# Mutating a nanobody against a Streptomyces SUKH superfamily protein

The target is a SUKH superfamily protein from an unclassified Streptomyces.

Target sequence, possibly a single domain: MITEEFRQSLARAREAIDSSEEWSIFNSVPAGVSRRPDLDAPEEYLDFLMAANGAIMGSVVILDRKYAEKSQGLISPNRVEVPEDPDDWFVVGKINENPMLVNRRDGSVWTYPDMLTSWWASRRFERVADSLAEFVSEQALGSGYLRITGSTETDEWWQLLRHLGNV

Starting nanobody, numbered sequentially along the chain: QVQLQESGGGLVQAGGSLRLSCAASGSDFVFFGMGWYRQAPGKEREFVAGILIFGKALYADSVKGRFTISRDNDTVYLQMNSLKPEDTAVYYCAATLSQYVDIPSLYDYWGQGTQVTVSS

This is the structural model for those sequences.
Amino acid sequence: MITEEFRQSLARAREAIDSSEEWSIFNSVPAGVSRRPDLDAPEEYLDFLMAANGAIMGSVVILDRKYAEKSQGLISPNRVEVPEDPDDWFVVGKINENPMLVNRRDGSVWTYPDMLTSWWASRRFERVADSLAEFVSEQALGSGYLRITGSTETDEWWQLLRHLGNV
Amino acid sequence: QVQLQESGGGLVQAGGSLRLSCAASGSDFVFFGMGWYRQAPGKEREFVAGILIFGKALYADSVKGRFTISRDNDTVYLQMNSLKPEDTAVYYCAATLSQYVDIPSLYDYWGQGTQVTVSS
């Protein structure tokens, strides 16, 4: 759930980014949209957009409203294999080079973790979180970042997470 | 496979303007950072401008204030104003899945280049 505590966690990251010349070059947590988007998207993603209109958190990207609207064509019969019904999936962002999707039925977050095979040819499609808020809190902004991205402790985003006391 | 094709190069007098375009095909570029690099004869390829997802732009100091990078889906543009003879080079469009758009070794896809010549 996108709670006030979650919003404050994003705001702390935003402040750290915006007050730094180094972190602000490649990272961004913009202000949220002023009105709830009229977009066919998972409710938790729409709630996220109210808190931040997209985000670039090191190697993790959450799409802004405009790019989310444009990206759903990735889930086509000839480009991305998803379990069951393609209409149950929503492209919400990326981790490294691979798209990150939300399952519309249960809100779970999935990606293609195989770095040796292009994601459009990969058969490895795996759940990485039970919700978008959980993914952002525990992985993008938390101790799971190194594992989900394959980064090392010298990573610039990891250093920001240490600065925040998140890790 | 991803393919990039530059256009818009040419000959222009100093102080003039050119607009470069880079058409991308073969994949959805919504996830890519895009960049413009240039190479003059006998010199190393150098960063000119880059644009992240959501349109955030970075510029080399030498072009800041004169050049503007922008993107529209699968097309990236470089508006070049107040051109100088020092801007003469072959200009390359490039695409990367990395957020570090000013690091050329992280780019997997490059165009063939378009010549820009600025006469004095």

All structures and binding effects here are predictions from computer-built interfaces, not measurements.

## F54W, Y100F, D102Y

As long as F54W, Y100F and D102Y are included together, the binder is predicted to underperform the parent, meaning the best design so far, here the starting nanobody. The mutations enlarge a ring in the binding loop CDR2, while CDR3 loses a hydroxyl and trades an acid for a ring. Neither design docks convincingly, so contacts cannot explain the loss. The parent stays.

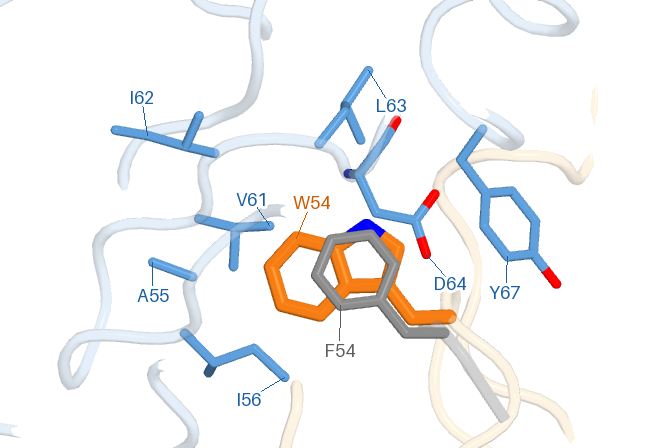
Binder mutation F54W with target I56, D64 and Y67, showing the old side chain in gray, the new one in orange and target residues in blue. In every panel, a dashed line is a polar contact in that particular model; some don't hold up in repeat predictions, and the text doesn't count them.

## F29V, D102G, P104E

The F29V, D102G, P104E variant may well bind about as tightly as the parent, according to the prediction. It shrinks a CDR1 side chain and probably loosens CDR3 by adding glycine and removing proline. Its placement on the target remains uncertain, and the mutations are dropped.

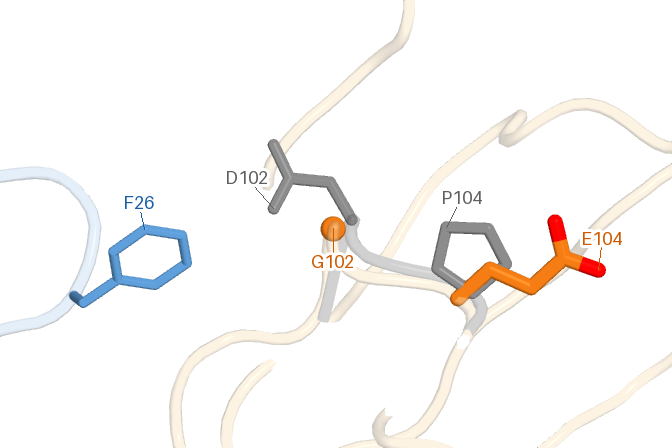
Binder mutations D102G and P104E with target F26.

## S27A, D28S, L52F, L97K

Together, S27A, D28S, L52F and L97K leave predicted affinity about where it was. Removing an acid and adding a lysine makes the binder more positive, but no dependable binding mode emerges. The starting nanobody remains the parent.

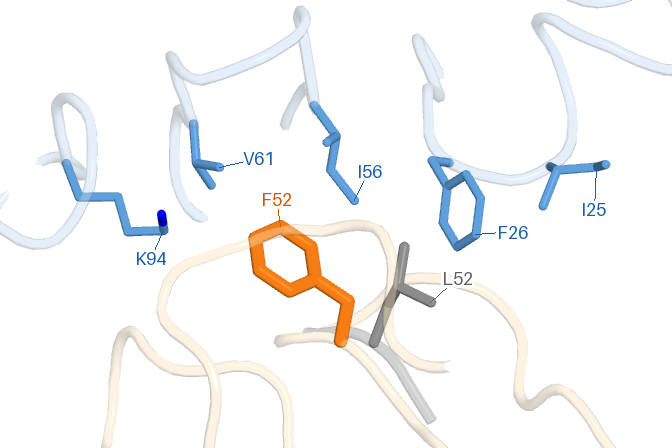
Binder mutation L52F with target I25, F26 and I56.

## D28L, L58A, L97I, Y100F

With D28L, L58A, L97I and Y100F, the binder is expected to bind less avidly than the parent. Hydrophobic surface is redistributed across the loops, but without a reliable complex the loss has no structural explanation. None is kept.

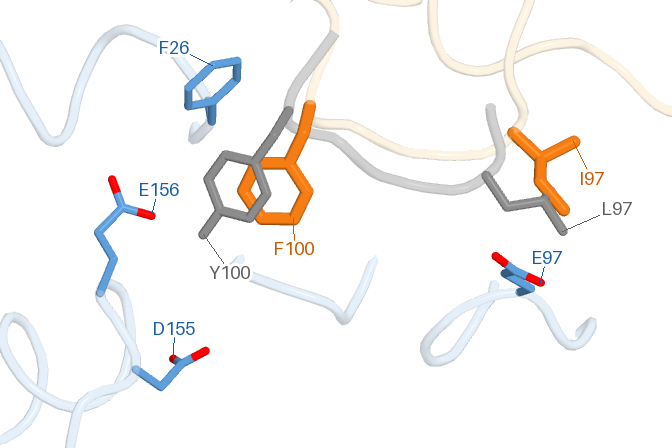
Binder mutations L97I and Y100F with target F26, E97 and E156.

## D28F, V30F, I53V, L97I

The computed outcome for D28F, V30F, I53V and L97I, relative to the parent, is a loss. CDR1 gains aromatic rings alongside conservative swaps elsewhere, yet the binder still has no clear site in which to bury them. The parent is unchanged.

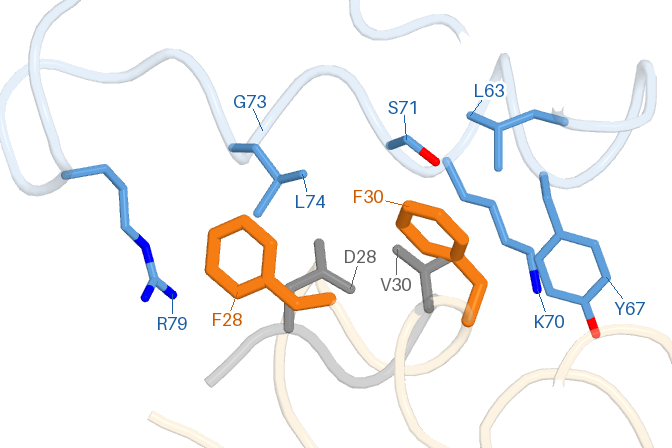
Binder mutations V30F and D28F with target L63, Y67, L74 and R79.

## F54M, K56T, V101W

The F54M, K56T, V101W variant, modelled with the target, is seemingly a weaker binder than the parent. CDR2 gives up a ring and a positive charge, and CDR3 gains a bulky indole. The docking is too uncertain to say which matters, and the variant is set aside.

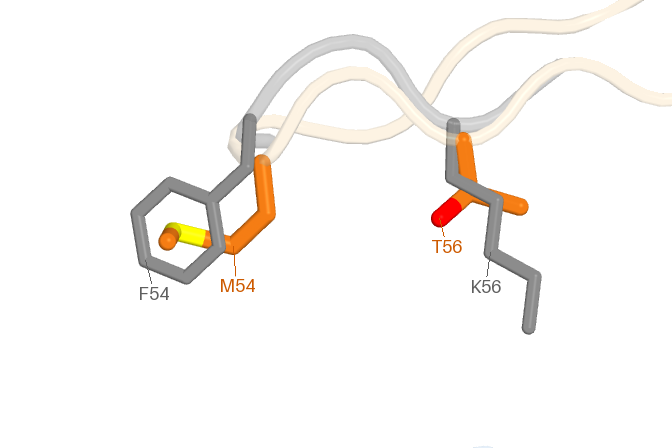
Binder mutations F54M and K56T, with the old binder laid onto the new pose and no target residue near enough to draw.

## F29I, F32V, Q99H

As long as F29I, F32V and Q99H are included together, the binder is predicted to outbind the parent by a wide margin. A well-defined complex now appears. In CDR3, binder H99 rests against target F26, I56 and G58 and hydrogen-bonds to the G58 backbone. In CDR1, V32 sits against target V61 and K94, while I29 only grazes target L74.

Histidine plausibly suits its site by offering a flat ring to the hydrophobic residues and a polar nitrogen to the backbone. Smaller CDR1 side chains may also allow a closer approach, though no single mutation can take the credit. This variant becomes the parent.

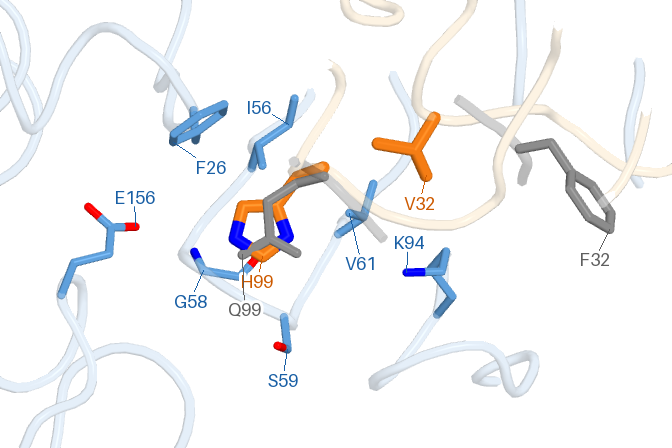
Binder mutations Q99H and F32V with target F26, I56, G58, V61 and K94.

## K56M

Taken alone, K56M is predicted to make the binder hold the target far less tightly than the parent. Binder K56, in CDR2, forms a salt bridge with target D18 and leans on S28. Methionine has similar reach but no charge, and it lies against target S118 and W120 in a different binding orientation. The lysine's charged tip therefore seems to help position the nanobody, and K56 stays.

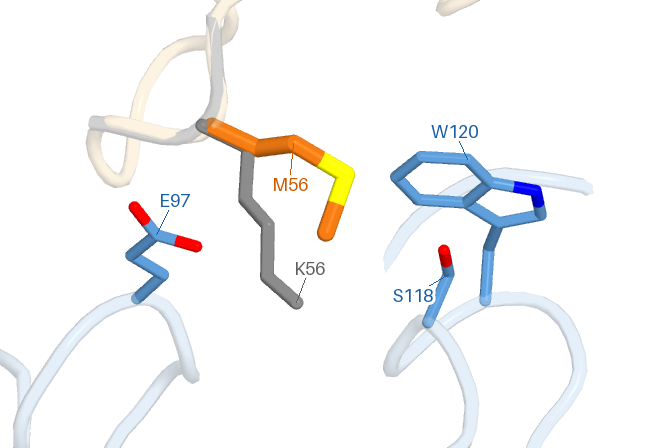
Binder mutation K56M with target E97, S118 and W120, the old binder laid onto the new pose.

## F31L, V32F, H99K

The F31L, V32F and H99K mutations severely compromise predicted affinity relative to the parent. Binder F32 finds no stable partner where valine met target V61 and K94. Binder K99 keeps touching target G58 and forms a salt bridge with E156, but loses histidine's backbone hydrogen bond and its packing against F26 and I56.

The binder shifts: its L31 reaches target L74, its L52 leaves target F26, and its F54 trades target P30 for V61 and Y67. A ring may be too large at position 32, or lysine a poor substitute at 99. The parent stays.

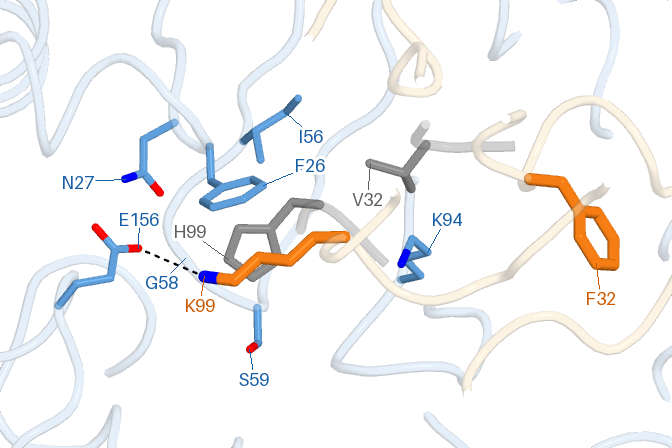
Binder mutations H99K and V32F with target F26, G58, K94 and E156.

## D28G, V30I, F54L, L97H

With D28G, V30I, F54L and L97H, the modelled binder may well bind more avidly than the parent. Binder I30 keeps valine's contacts with target L63 and Y67, extends to L74 and K94, and hydrogen-bonds to K94 through its own backbone. Binder H97 still lies against target E97 and bonds to K94 with its side chain, where leucine used its backbone. Binder L54 covers the same patch as phenylalanine: target P30, G54, A55, I56 and D64. Binder G28 makes only glancing contacts where aspartate met target G73.

In the framework, binder D72 gains a salt bridge with target K66, while binder N73 loses a hydrogen bond to target Y67. Fuller packing at 30 and a polar ring at 97 are plausible contributors, but neither is isolated. All four mutations carry forward.

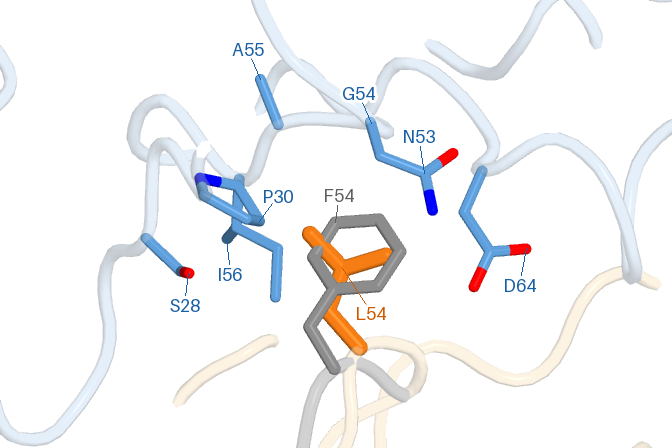
Binder mutation F54L with target P30, G54, A55, I56 and D64.

## F31L

The predicted outcome for F31L, compared with the parent, is a wash. Either side chain at this CDR1 position merely brushes target Y67, so there is apparently little to gain or lose. This suggests that V32F, H99K or both drove the earlier loss involving F31L, although the parent differed then. F31 is retained.

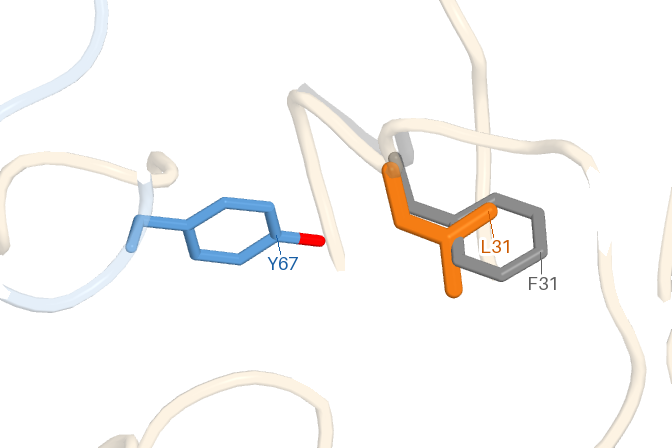
Binder mutation F31L with target Y67.

## I29M, I53M, Y100F, D102E

Modelled with the target, the I29M, I53M, Y100F, D102E variant is seemingly a much weaker binder than the parent. In the parent, binder I29 contacts target W120, binder I53 contacts target I56 and Y67, and binder Y100 and D102 both meet target F26. The variant no longer docks reliably. Flexible methionines may support the interface less well than branched isoleucines, but the cause cannot be assigned. The mutations are dropped.

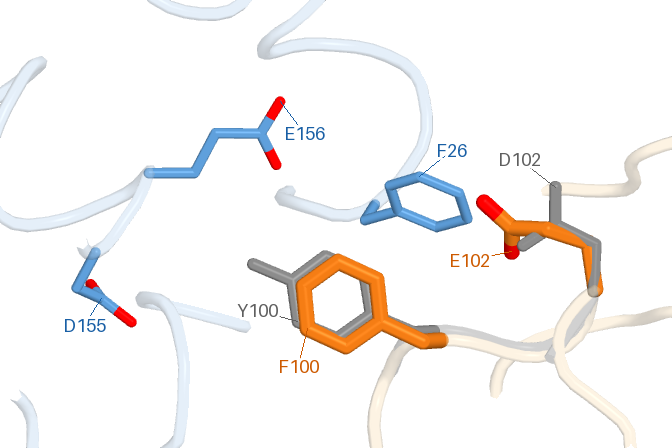
Binder mutations Y100F and D102E with target F26, D155 and E156, the variant laid onto the parent's pose.

## G28K, L58F, Y100F

As long as it carries G28K, L58F and Y100F, the binder is expected to fall far short of the parent. Again, the defined complex disappears. In the parent, binder G28 skims target L74, R79 and W119, and binder L58 lies against target I25 and F26. A lysine near that arginine could be repelled, and a ring at 58 could crowd the target's helix, but both ideas are conjecture. The parent stands.

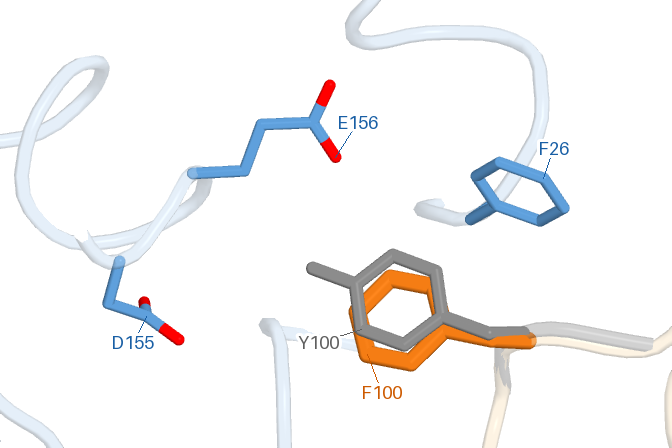
Binder mutation Y100F with target F26, D155 and E156, the variant superposed on the parent's pose.

## I30V, L54F, H99K

The I30V, L54F, H99K variant may well bind less tightly than the parent, by the prediction. Binder V30 retains target Y67 but loses L63, L74 and K94. Binder F54 exchanges target P30 for L63 and Y67. Binder K99 again pairs with target E156 and also bonds to N27, while giving up I56 and the G58 backbone bond. The new interactions apparently fail to make up for those lost, and none of the mutations is kept.

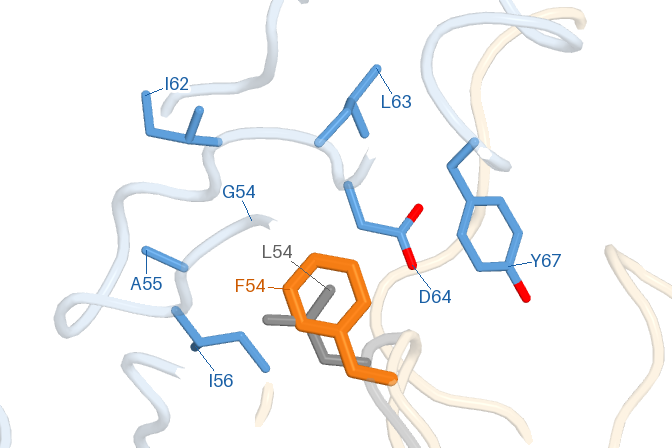
Binder mutation L54F with target A55, I56, L63, D64 and Y67.

## L52N

The L52N mutation boosts predicted affinity over the parent. In CDR2, binder L52 touches target F26 and I56, whereas asparagine touches only I56. Binder K56 also loses its contacts with target N27 and S28, so the contacts do not explain the gain. A smaller polar residue might suit the loop's shape or exposure to water better. N52 carries forward.

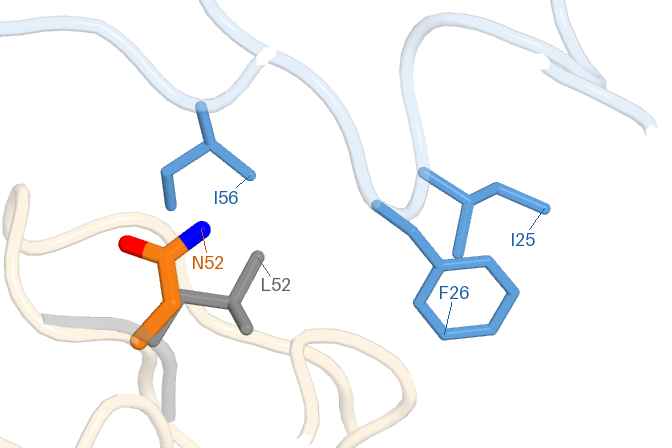
Binder mutation L52N with target I25, F26 and I56.

## L58M, Y100F, V101D

With L58M, Y100F and V101D, the binder is predicted to bind far less avidly than the parent. Binder M58 keeps target I25 but loses F26. Binder F100 only skims target I25 and F26, where tyrosine sat against F26 and E156. Binder D101 moves onto target F26 as binder D102 leaves it, and binder I30 loses its backbone bond to target K94.

Poorer hydrophobic cover for target F26 may account for the drop. Every variant containing Y100F has fared worse, which casts suspicion on removing the hydroxyl, although that mutation never appears alone. The parent stays.

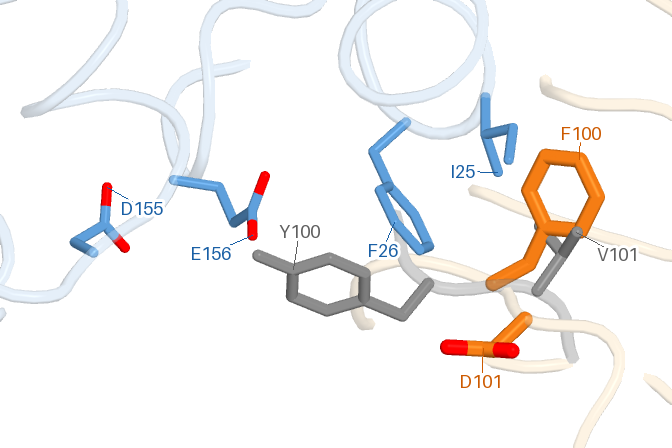
Binder mutations Y100F and V101D with target I25, F26 and E156.

## G28M, L54R, H99Q

Against the parent, the computed outcome for G28M, L54R and H99Q is a large loss. Binder M28 reaches target N78, W119 and W120. Binder R54 gains a salt bridge with target D64 and a bond to the N53 backbone, but leaves target G54 and A55. Binder Q99 preserves the bond to target G58 but loses I56.

The contacts alone do not clearly account for so large a drop. Stripping water from arginine at a largely nonpolar patch may cost more than its salt bridge returns. The variant is discarded.

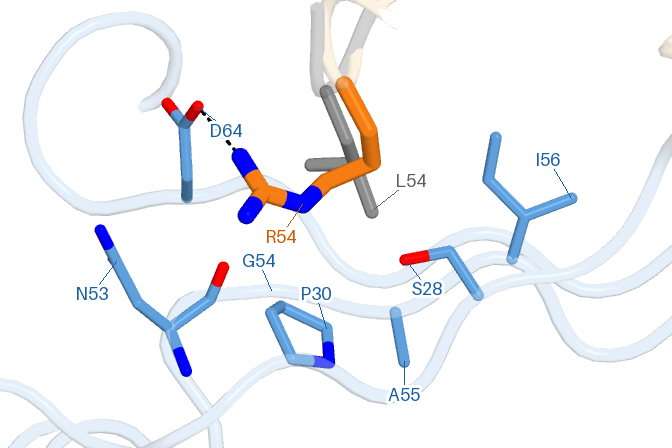
Binder mutation L54R with target P30, N53, I56 and D64.

## I30M

The I30M variant, modelled in complex with the target, is seemingly a far weaker binder than the parent. Binder M30 keeps the packing and backbone bond with target K94 but loses L63, Y67 and L74. The binder's framework D74 also loses its hydrogen bond to target Y67 and its salt bridge with target K70. Since both side chains are hydrophobic, shape is the likely difference: branched isoleucine seems to fit this patch and hold the neighbouring framework in place. I30 stays.

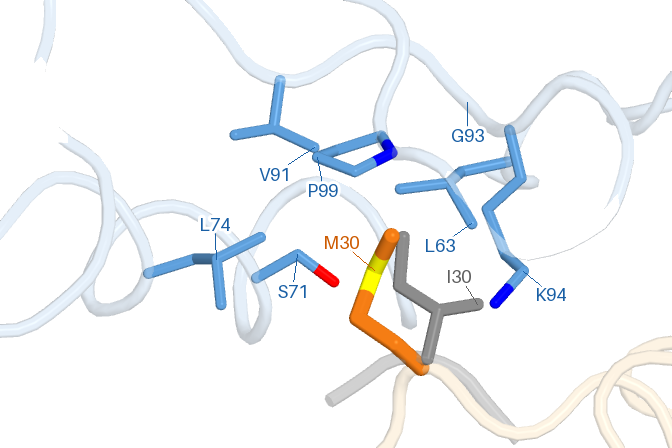
Binder mutation I30M with target L63, L74 and K94.

## The final design and what the predictions favor

The best design is the parent established by L52N. It carries D28G, F29I, V30I, F32V, L52N, F54L, L97H and Q99H, has a confidently modelled interface, and is predicted to bind far better than the starting nanobody.

Final sequence: QVQLQESGGGLVQAGGSLRLSCAASGSGIIFVGMGWYRQAPGKEREFVAGINILGKALYADSVKGRFTISRDNDTVYLQMNSLKPEDTAVYYCAATHSHYVDIPSLYDYWGQGTQVTVSS

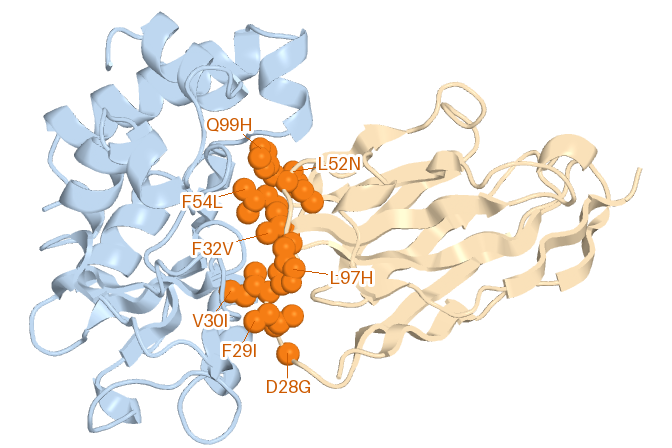
The whole final complex, with the target pale blue, the binder pale orange and side chains that differ from the start as orange spheres.

The predictions favor compact, branched hydrophobic side chains at the heart of the interface. The clearest case is binder I30, against target L63, Y67, L74 and K94. Binder V32 on target V61 and K94, I53 on target I56 and Y67, and L54 on the patch around target P30 and A55 fit the same pattern, though their evidence comes from grouped mutations. Target F26 is best surrounded by binder L58, H99, Y100 and D102, with the histidine also bonding to the target's G58 backbone.

Among polar binder residues, single mutations support asparagine over leucine at 52 and lysine over methionine at 56, where K56 ends up bonded to the target's S24 backbone. Binder H97 bonds to target K94, and the framework acids D72 and D74 pair with target K66 and K70. Binder D108 lies near the like-charged target E97, an untested possible weakness, while binder position 31 accepts phenylalanine or leucine.

The predictions disfavor methionine at binder positions 30 and 56 and, less certainly, phenylalanine at 32 or 100, arginine at 54, and lysine or glutamine at 99. They favor preserving close packing over trading it for a new salt bridge.